Designing a minibinder against an RNA polymerase sigma subunit

A surface that mixes greasy side chains with charged ones poses a chemical problem: a binder must cover the nonpolar parts without stranding charges away from water or a partner. The largely helical site on this RNA polymerase sigma subunit from Saccharibacillus is such a surface. All structures here are computed, and every statement about binding is a prediction from a modeled interface, not a measurement.

The target, possibly one domain of the protein: MSKPNGEELQQAIERMRGGETEAYGEIIRHFQKSIYLYAMYLLRNRQEAEDAAQDIFIKAFRKFDQYRGGGSFSSWLYKIAYHHCMDLLRKRKRIDKVLSRYILQKKQELPAPSTYEDEIYDMLDKLNAEERQILLLRALEEYSYEEIGDILDMNPVSARQKYARIRQKLLKKKGENHNADTVKLG

The starting 69-residue binder: LEIFIRIVEAALRIKDPDGRRRAEEFAREATGLIDRYEGTSDGAEVDDLEEQMIALLFRFARAQYDNAN

Co-folded model of the target and the binder:
């Protein structure tokens, strides 16, 4: 019966554990698109996301002997991805703080219609860094709360509760600022 | 909910024929979920619909990326 991507991934991981480092290419192919999209939504720059994805896989290769198999490989890989992207965001935040004085003087461009990607980024702007990670891991990567907790080093119950608050923050109706039932307004 | 609606409206501006087809399907599913979300006050149903709405959004986003590559 076909569960081809999951079984092929697990075989590649076991081959890597056995010293067959050429199997790493199969691990990259499995995760390449998901790691890139994760980085793209956090960094908002195609070149930086490509560079970050490459660096993440290089780090994971060099650290592969540290993966003991006690948790899922994907959780272990995303822990590396999370820390790498957070480091890049901290560096960018320092630079942007310095440059914001100059950027405000130079930025006069014609307004363009927003793309759906622009609107997703605006949605993510409503969230802090931890909330973005939970959202992306849950909704984009489709991880369980146990896996998210492992990646972010938090209790799965807490991850679930935080995600519920994230959903409320993003989807609450205009004018609904209480726990009140919408029947009351209707 | 305004955020979600803006994403749907922006998706419908996609010009690529395959992307446009996916965007129209996304919009149909999204409006159905919005109608149900606005029509319910049951807490469990609200939670379920919210999760479906966000999952739908990122399924669309991933499909657009896969098609572009």
């Amino acid at each position: 019966m076909s569960k081809p991507n999951g079984e092929e991934l697990q075989q590649a991981i076991e081959r890597m554990r056995g010293g067959e480092t050429e199997a790493y290419g199969e691990i990259i192919r499995h995760f390449q698109k998901s790691i890139y999209l994760y980085a793209m939504y956090l960094l908002r720059n195609r070149q930086e996301a490509e560079d970050a994805a490459q660096d993440i896989f290089i780090k994971a290769f060099r650290k592969f002997d540290q993966y003991r198999g006690g948790g899922s490989f994907s959780s272990w890989l995303y822990k590396i991805a999370y820390h790498h992207c957070m480091d890049l965001l901290r560096k960018r935040k320092r630079i942007d703080k310095v440059l914001s004085r100059y950027i405000l003087q130079k930025k006069q461009e014609l307004p363009a219609p927003s793309t759906y990607e622009d609107e997703i980024y605006d949605m993510l702007d409503k969230l802090n860094a931890e909330e973005r990670q939970i959202l992306l891991l849950r909704a984009l990567e489709e991880y369980s709360y146990e896996e998210i907790g492992d990646i972010l080093d938090m209790n799965p119950v807490s991850a679930r509760q935080k995600y519920a608050r994230i959903r409320q923050k993003l989807l609450k109706k205009k004018g609904e600022n209480h726990n009140a039932d919408t029947v009351k307004l209707g | 909910l305004e955020i979600f609606i803006r994403i749907v409206e922006a998706a419908l501006r996609i010009k690529d024929p395959d992307g446009r087809r996916r965007a129209e399907e996304f919009a149909r599913e999204a409006t159905g979920l919005i109608d149900r979300y606005e029509g319910t006050s049951d807490g469990a149903e609200v939670d379920d619909l919210e999760e479906q709405m966000i999952a739908l959004l990122f399924r669309f986003a991933r499909a657009q990326y896969d098609n572009a590559n």

The binder meets the target mainly through its first and third helices. Mutations always refer to the binder, and each variant is built on and compared with the reference, the best design so far.

Once E2F is introduced, the binder is predicted to be neither tighter nor weaker. Neither glutamate nor phenylalanine at this first-helix position keeps a steady contact with the target, so the ring apparently has nothing to cover.

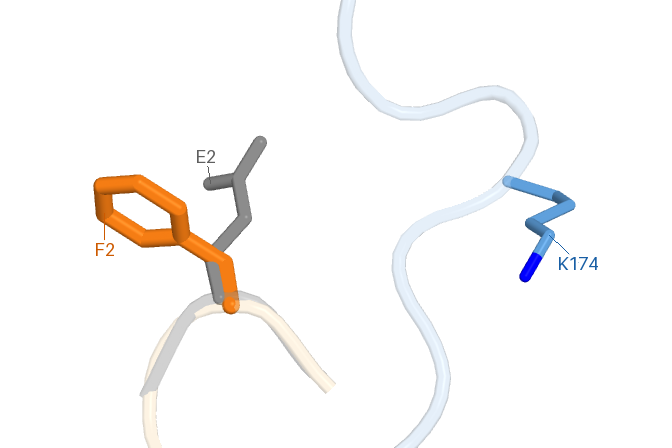
E2F near target K174, with the old side chain gray, the new one orange and target residues blue. Throughout, dashed lines are the polar contacts of just the one model drawn; the text goes by what most predictions agree on, which may be fewer bonds.

For I3L, the model indicates essentially unaltered binding. Isoleucine, also in the first helix, lies against target M123 and K126. Leucine keeps only M123, suggesting that nonpolar contact with the lysine adds little.

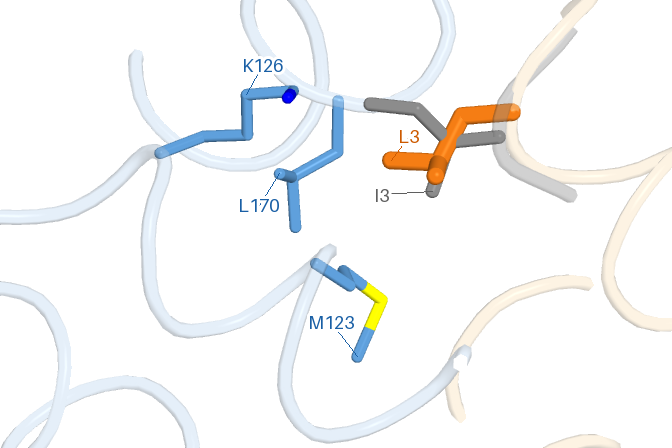
I3L with target M123, K126 and L170.

With Y65F, predicted binding improves, and this variant becomes the reference. Both rings, late in the third helix, rest against target K33, Y36 and L37, while binder L1 gains a backbone hydrogen bond to target L170. The contacts leave the cause uncertain, but removing the hydroxyl may suit a mostly nonpolar patch.

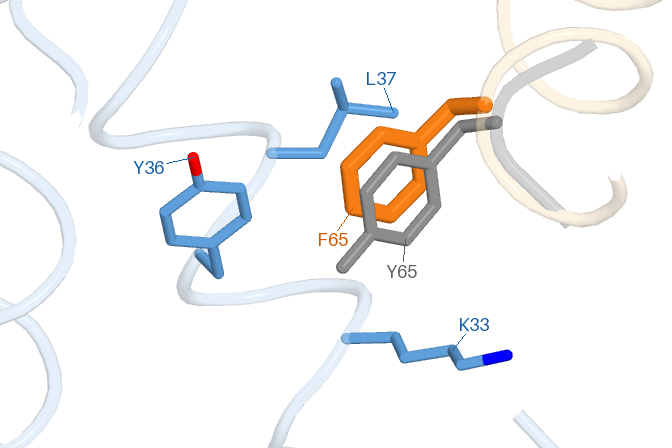
Y65F with target K33, Y36 and L37.

What I3E does to computed binding is improve it, so it joins Y65F in the reference. Glutamate preserves the contacts with target M123 and K126 and adds a salt bridge to K126, while a few contacts shift elsewhere. Its methylene groups can lie along the methionine as its carboxylate meets the lysine, a plausible advantage over isoleucine and leucine.

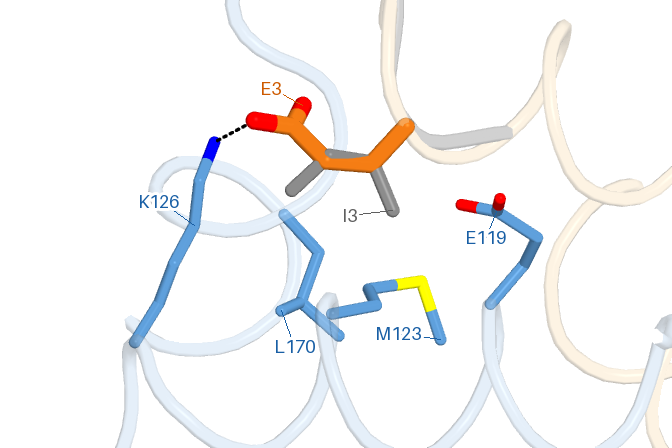
I3E with target E119, M123, K126 and L170.

The L1M+D47F+F60Y variant's predicted affinity sinks below the reference. At the binder's tip, M1 keeps the backbone hydrogen bond to target L170 but loses the one to K172. In the third helix, F47 gives up a salt bridge and only grazes target R167 and Q168. Binder Y60 still meets target Y116, though the other residues around that tyrosine change. The lost polar bonds may matter, but blame cannot be assigned.

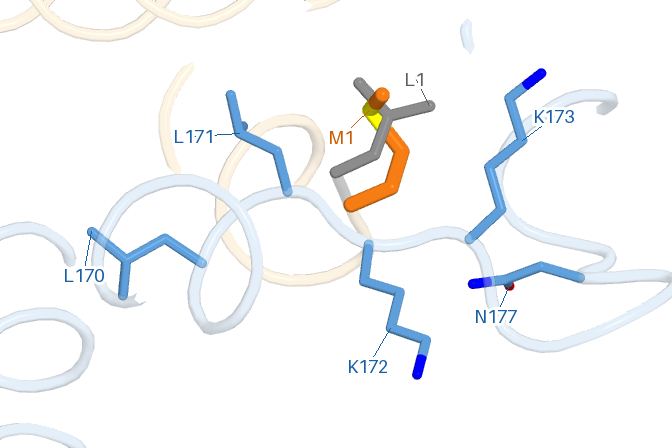
L1M with target L170, L171, K172, K173 and N177.

The predicted outlook for E50Q is neutral. Glutamine in the third helix still lies against target R167 and L171 but cannot form the salt bridge to R167. That charge seems dispensable, perhaps because binder D47 also pairs with the arginine.

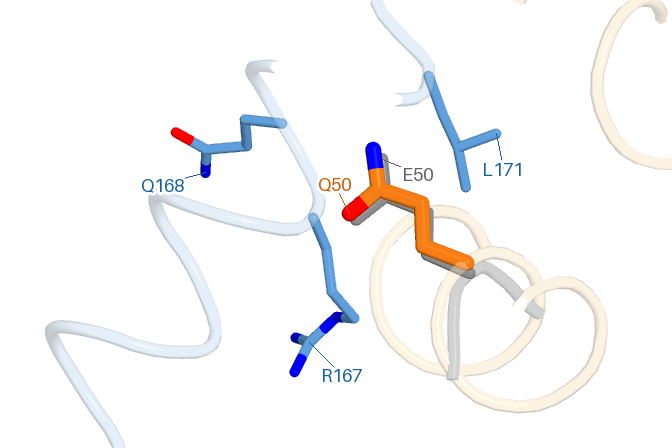
E50Q with target R167, Q168 and L171.

Once R6N is introduced, modeled binding stays about level. This first-helix position loses its salt bridge to target E119 while remaining in touch with it. A salt bridge can cost nearly as much in lost hydration as it returns, which may apply here.

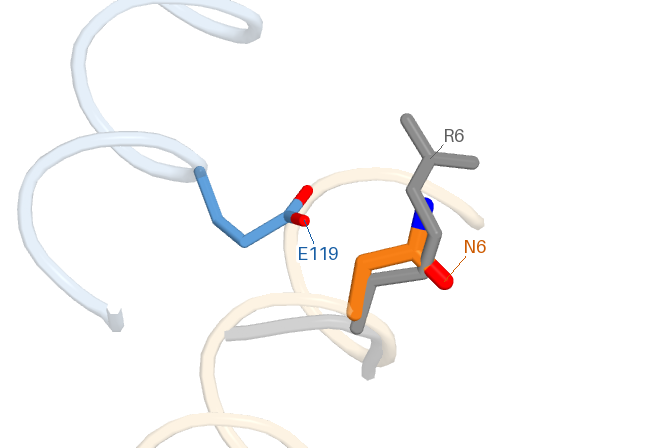
R6N with target E119.

For Y37F, the model reports little change in binding. This second-helix ring trades contact with target L171 for contact with K173, and its hydroxyl appears unnecessary.

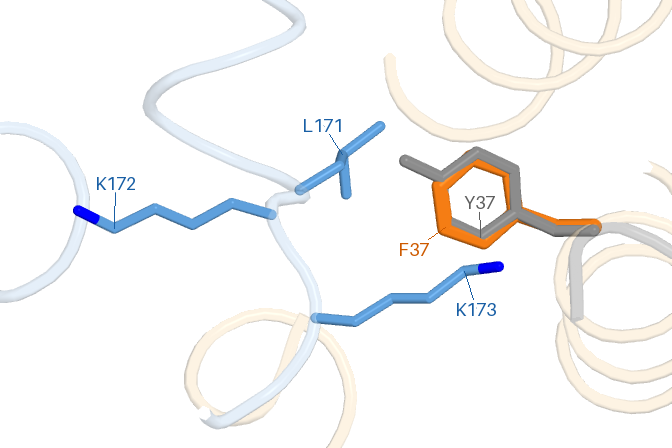
Y37F with target L171, K172 and K173.

With E50Q+A61V+D66L, predicted binding holds steady. All lie in the third helix. Q50 again drops the salt bridge to target R167, V61 makes firmer contact with target Y41, and L66 only brushes target K33, as aspartate did. Binder F58 meanwhile loses target Y41, and binder R62 switches its salt bridge from target E141 to E142. Gains and losses may cancel.

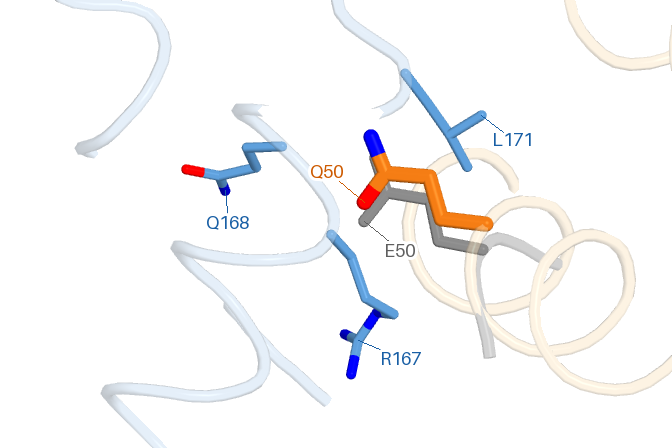
E50Q, from the combined variant, with target R167, Q168 and L171.

What D66N does to computed binding is essentially nothing. Asparagine, like aspartate, only skims target K33, so there is little interaction to lose. A new salt bridge between binder E2 and target K174 brings no evident benefit.

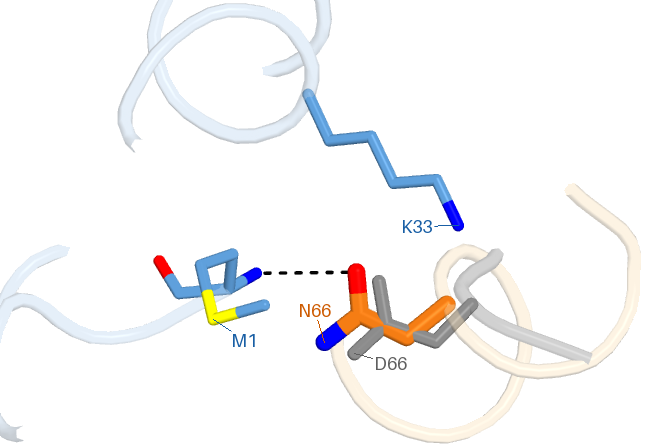
D66N with target M1 and K33.

The E3I+A61P+F65H variant's predicted affinity falls far below the reference. I3 forfeits the salt bridge to target K126, and the more polar H65 keeps target L37 but loses K33 and Y36. P61 touches target Y116, but proline lacks the backbone NH that a helix needs and may distort the third helix. Binder L1 also loses its hydrogen bond to target L170. Any of these could contribute.

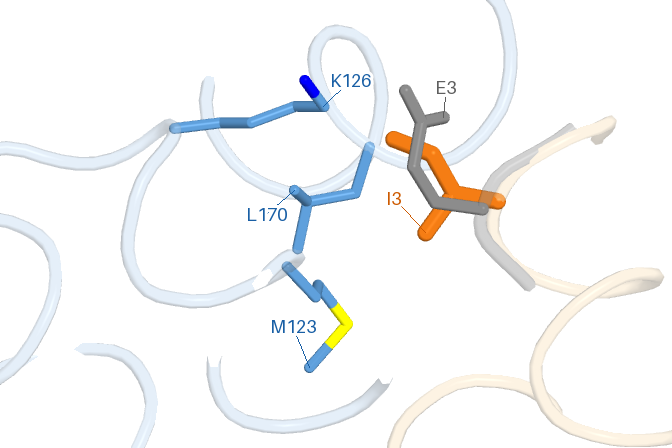
E3I, from the combined variant, with target M123, K126 and L170.

The predicted outlook for E3Q+R6M+Q64V is negative. Q3 hydrogen-bonds to target E119 instead of pairing with K126, M6 loses the salt bridge to E119, and V64 in the third helix retains target Y116. Since R6N was tolerated, the missing charge at position 3 is a likelier suspect than that at position 6, though neither is isolated here.

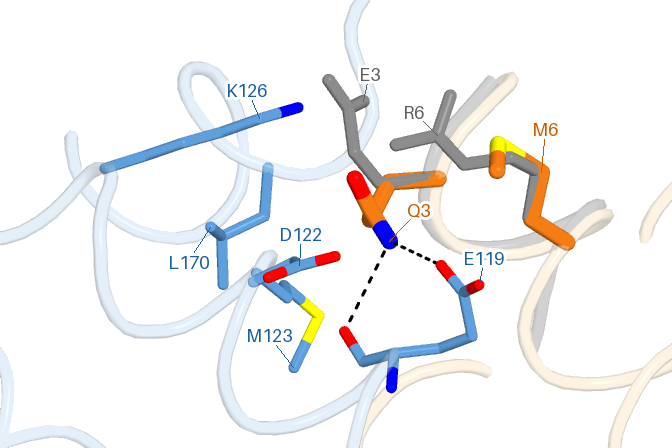
E3Q and R6M with target E119, D122, M123, K126 and L170.

Once A10G is introduced, the binder is expected to bind about as well as before. Removing this first-helix methyl group leaves only a glancing contact with target Y116, which other binder residues may cover adequately.

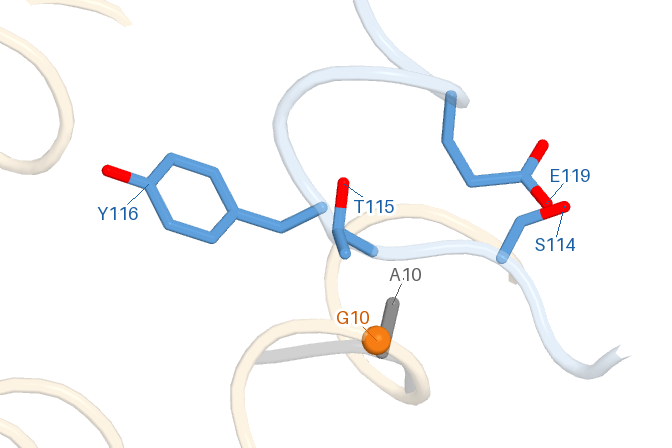
A10G with target S114, T115, Y116 and E119.

For E38R+F58L+D66E, the model indicates impaired binding. R38, in the second helix, has no steady target contact, while E66 gains contact and a hydrogen bond with target K33. Binder F58, midway along the third helix, fills a hydrophobic pocket of target Y41, I120, L135, L136, A139 and L140; leucine reaches only L135, A139 and L140. Underfilling is a plausible cause, although binder L1 also loses its backbone hydrogen bonds.

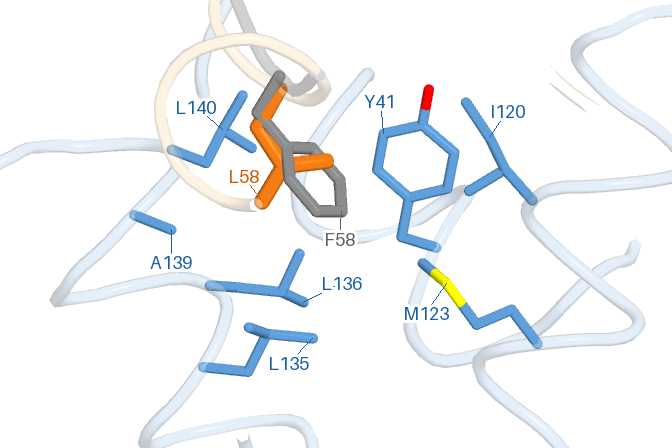
F58L with target Y41, I120, M123, L135, L136, A139 and L140.

With E3I+D18E+A61L, predicted binding weakens. I3 again lacks the salt bridge to target K126, and E18, in the second helix, makes no lasting target contact. L61 settles against target Y116 and I120, while binder F58 loses target Y41, as it did alongside V61. Either the missing charge or crowding near the pocket could be responsible.

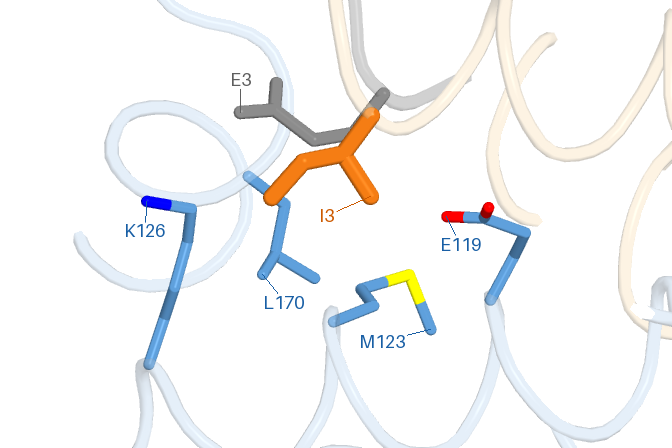
E3I, from the combined variant, with target E119, M123, K126 and L170.

What D18E+E38R+D66Y does to computed binding is improve it, and all three mutations enter the reference. E18 stays clear of the target, and R38 only grazes target K173, as glutamate did. Y66, however, lies against target K33 and hydrogen-bonds to the backbone of S34, while binder R62 switches from target E141 to E142. Tyrosine offers a broad face for the lysine's carbon chain plus a hydrogen-bonding group, making it the likeliest contributor, though it is never tested alone.

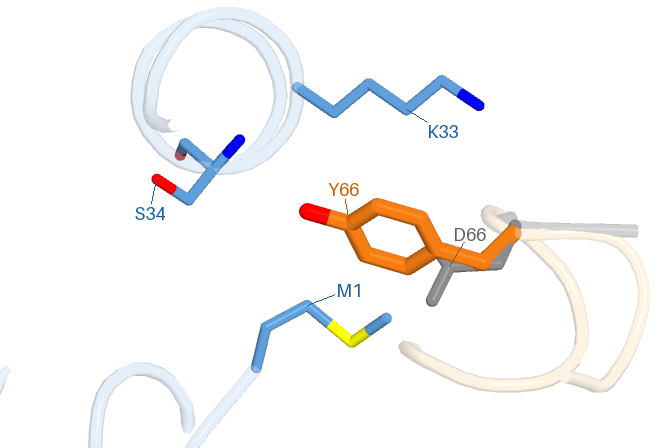
D66Y with target M1, K33 and S34.

The F58M variant's predicted affinity drops below the reference. Methionine keeps target A139 and L140 but loses Y41, I120, L135 and L136. This single mutation supports the reading of F58L: hydrophobicity alone seems insufficient, and the pocket appears to need the ring's bulk and shape.

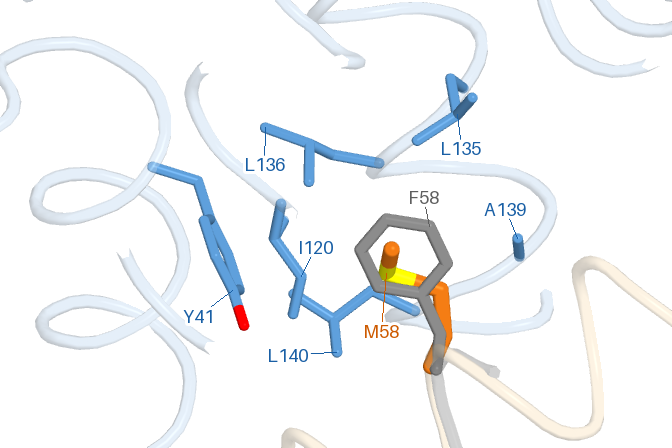
F58M with target Y41, I120, L135, L136, A139 and L140.

The best design overall carries I3E+D18E+E38R+Y65F+D66Y. Its interface is modeled with confidence, and its predicted binding is far better than that of the start.

Its sequence: LEEFIRIVEAALRIKDPEGRRRAEEFAREATGLIDRYRGTSDGAEVDDLEEQMIALLFRFARAQFYNAN

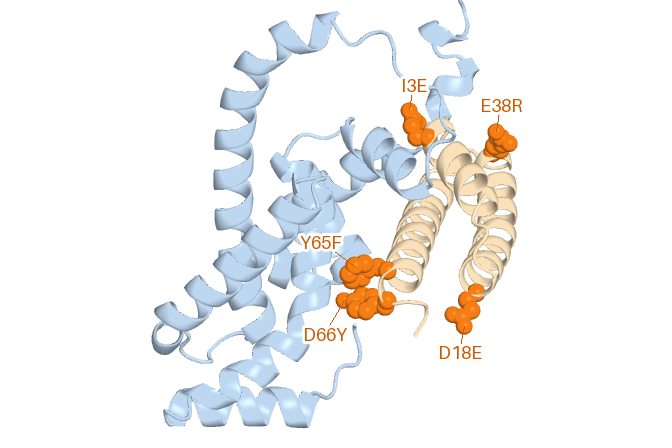
The final complex, with the target pale blue, the binder pale orange and side chains that differ from the start as orange spheres.

For this target, the predictions favor phenylalanine at binder position 58 to fill the hydrophobic pocket, and glutamate at position 3 to lie along target M123 and pair with K126. They favor phenylalanine over tyrosine at position 65, against target K33, Y36 and L37, and, less certainly, tyrosine at position 66 beside target K33 and S34. Binder F4, I7, M53, I54, L57 and F60 supply further nonpolar contact across target Y116, I120, M123 and L171, though none is tested alone.

Binder positions 2, 6, 10, 37 and 50 tolerate the substitutions tried, so not every salt bridge needs preserving. The predictions argue against slimmer side chains at position 58. On evidence from combined mutations, they also caution against removing the charge at position 3 or 47, putting histidine at position 65, or placing proline or leucine at position 61.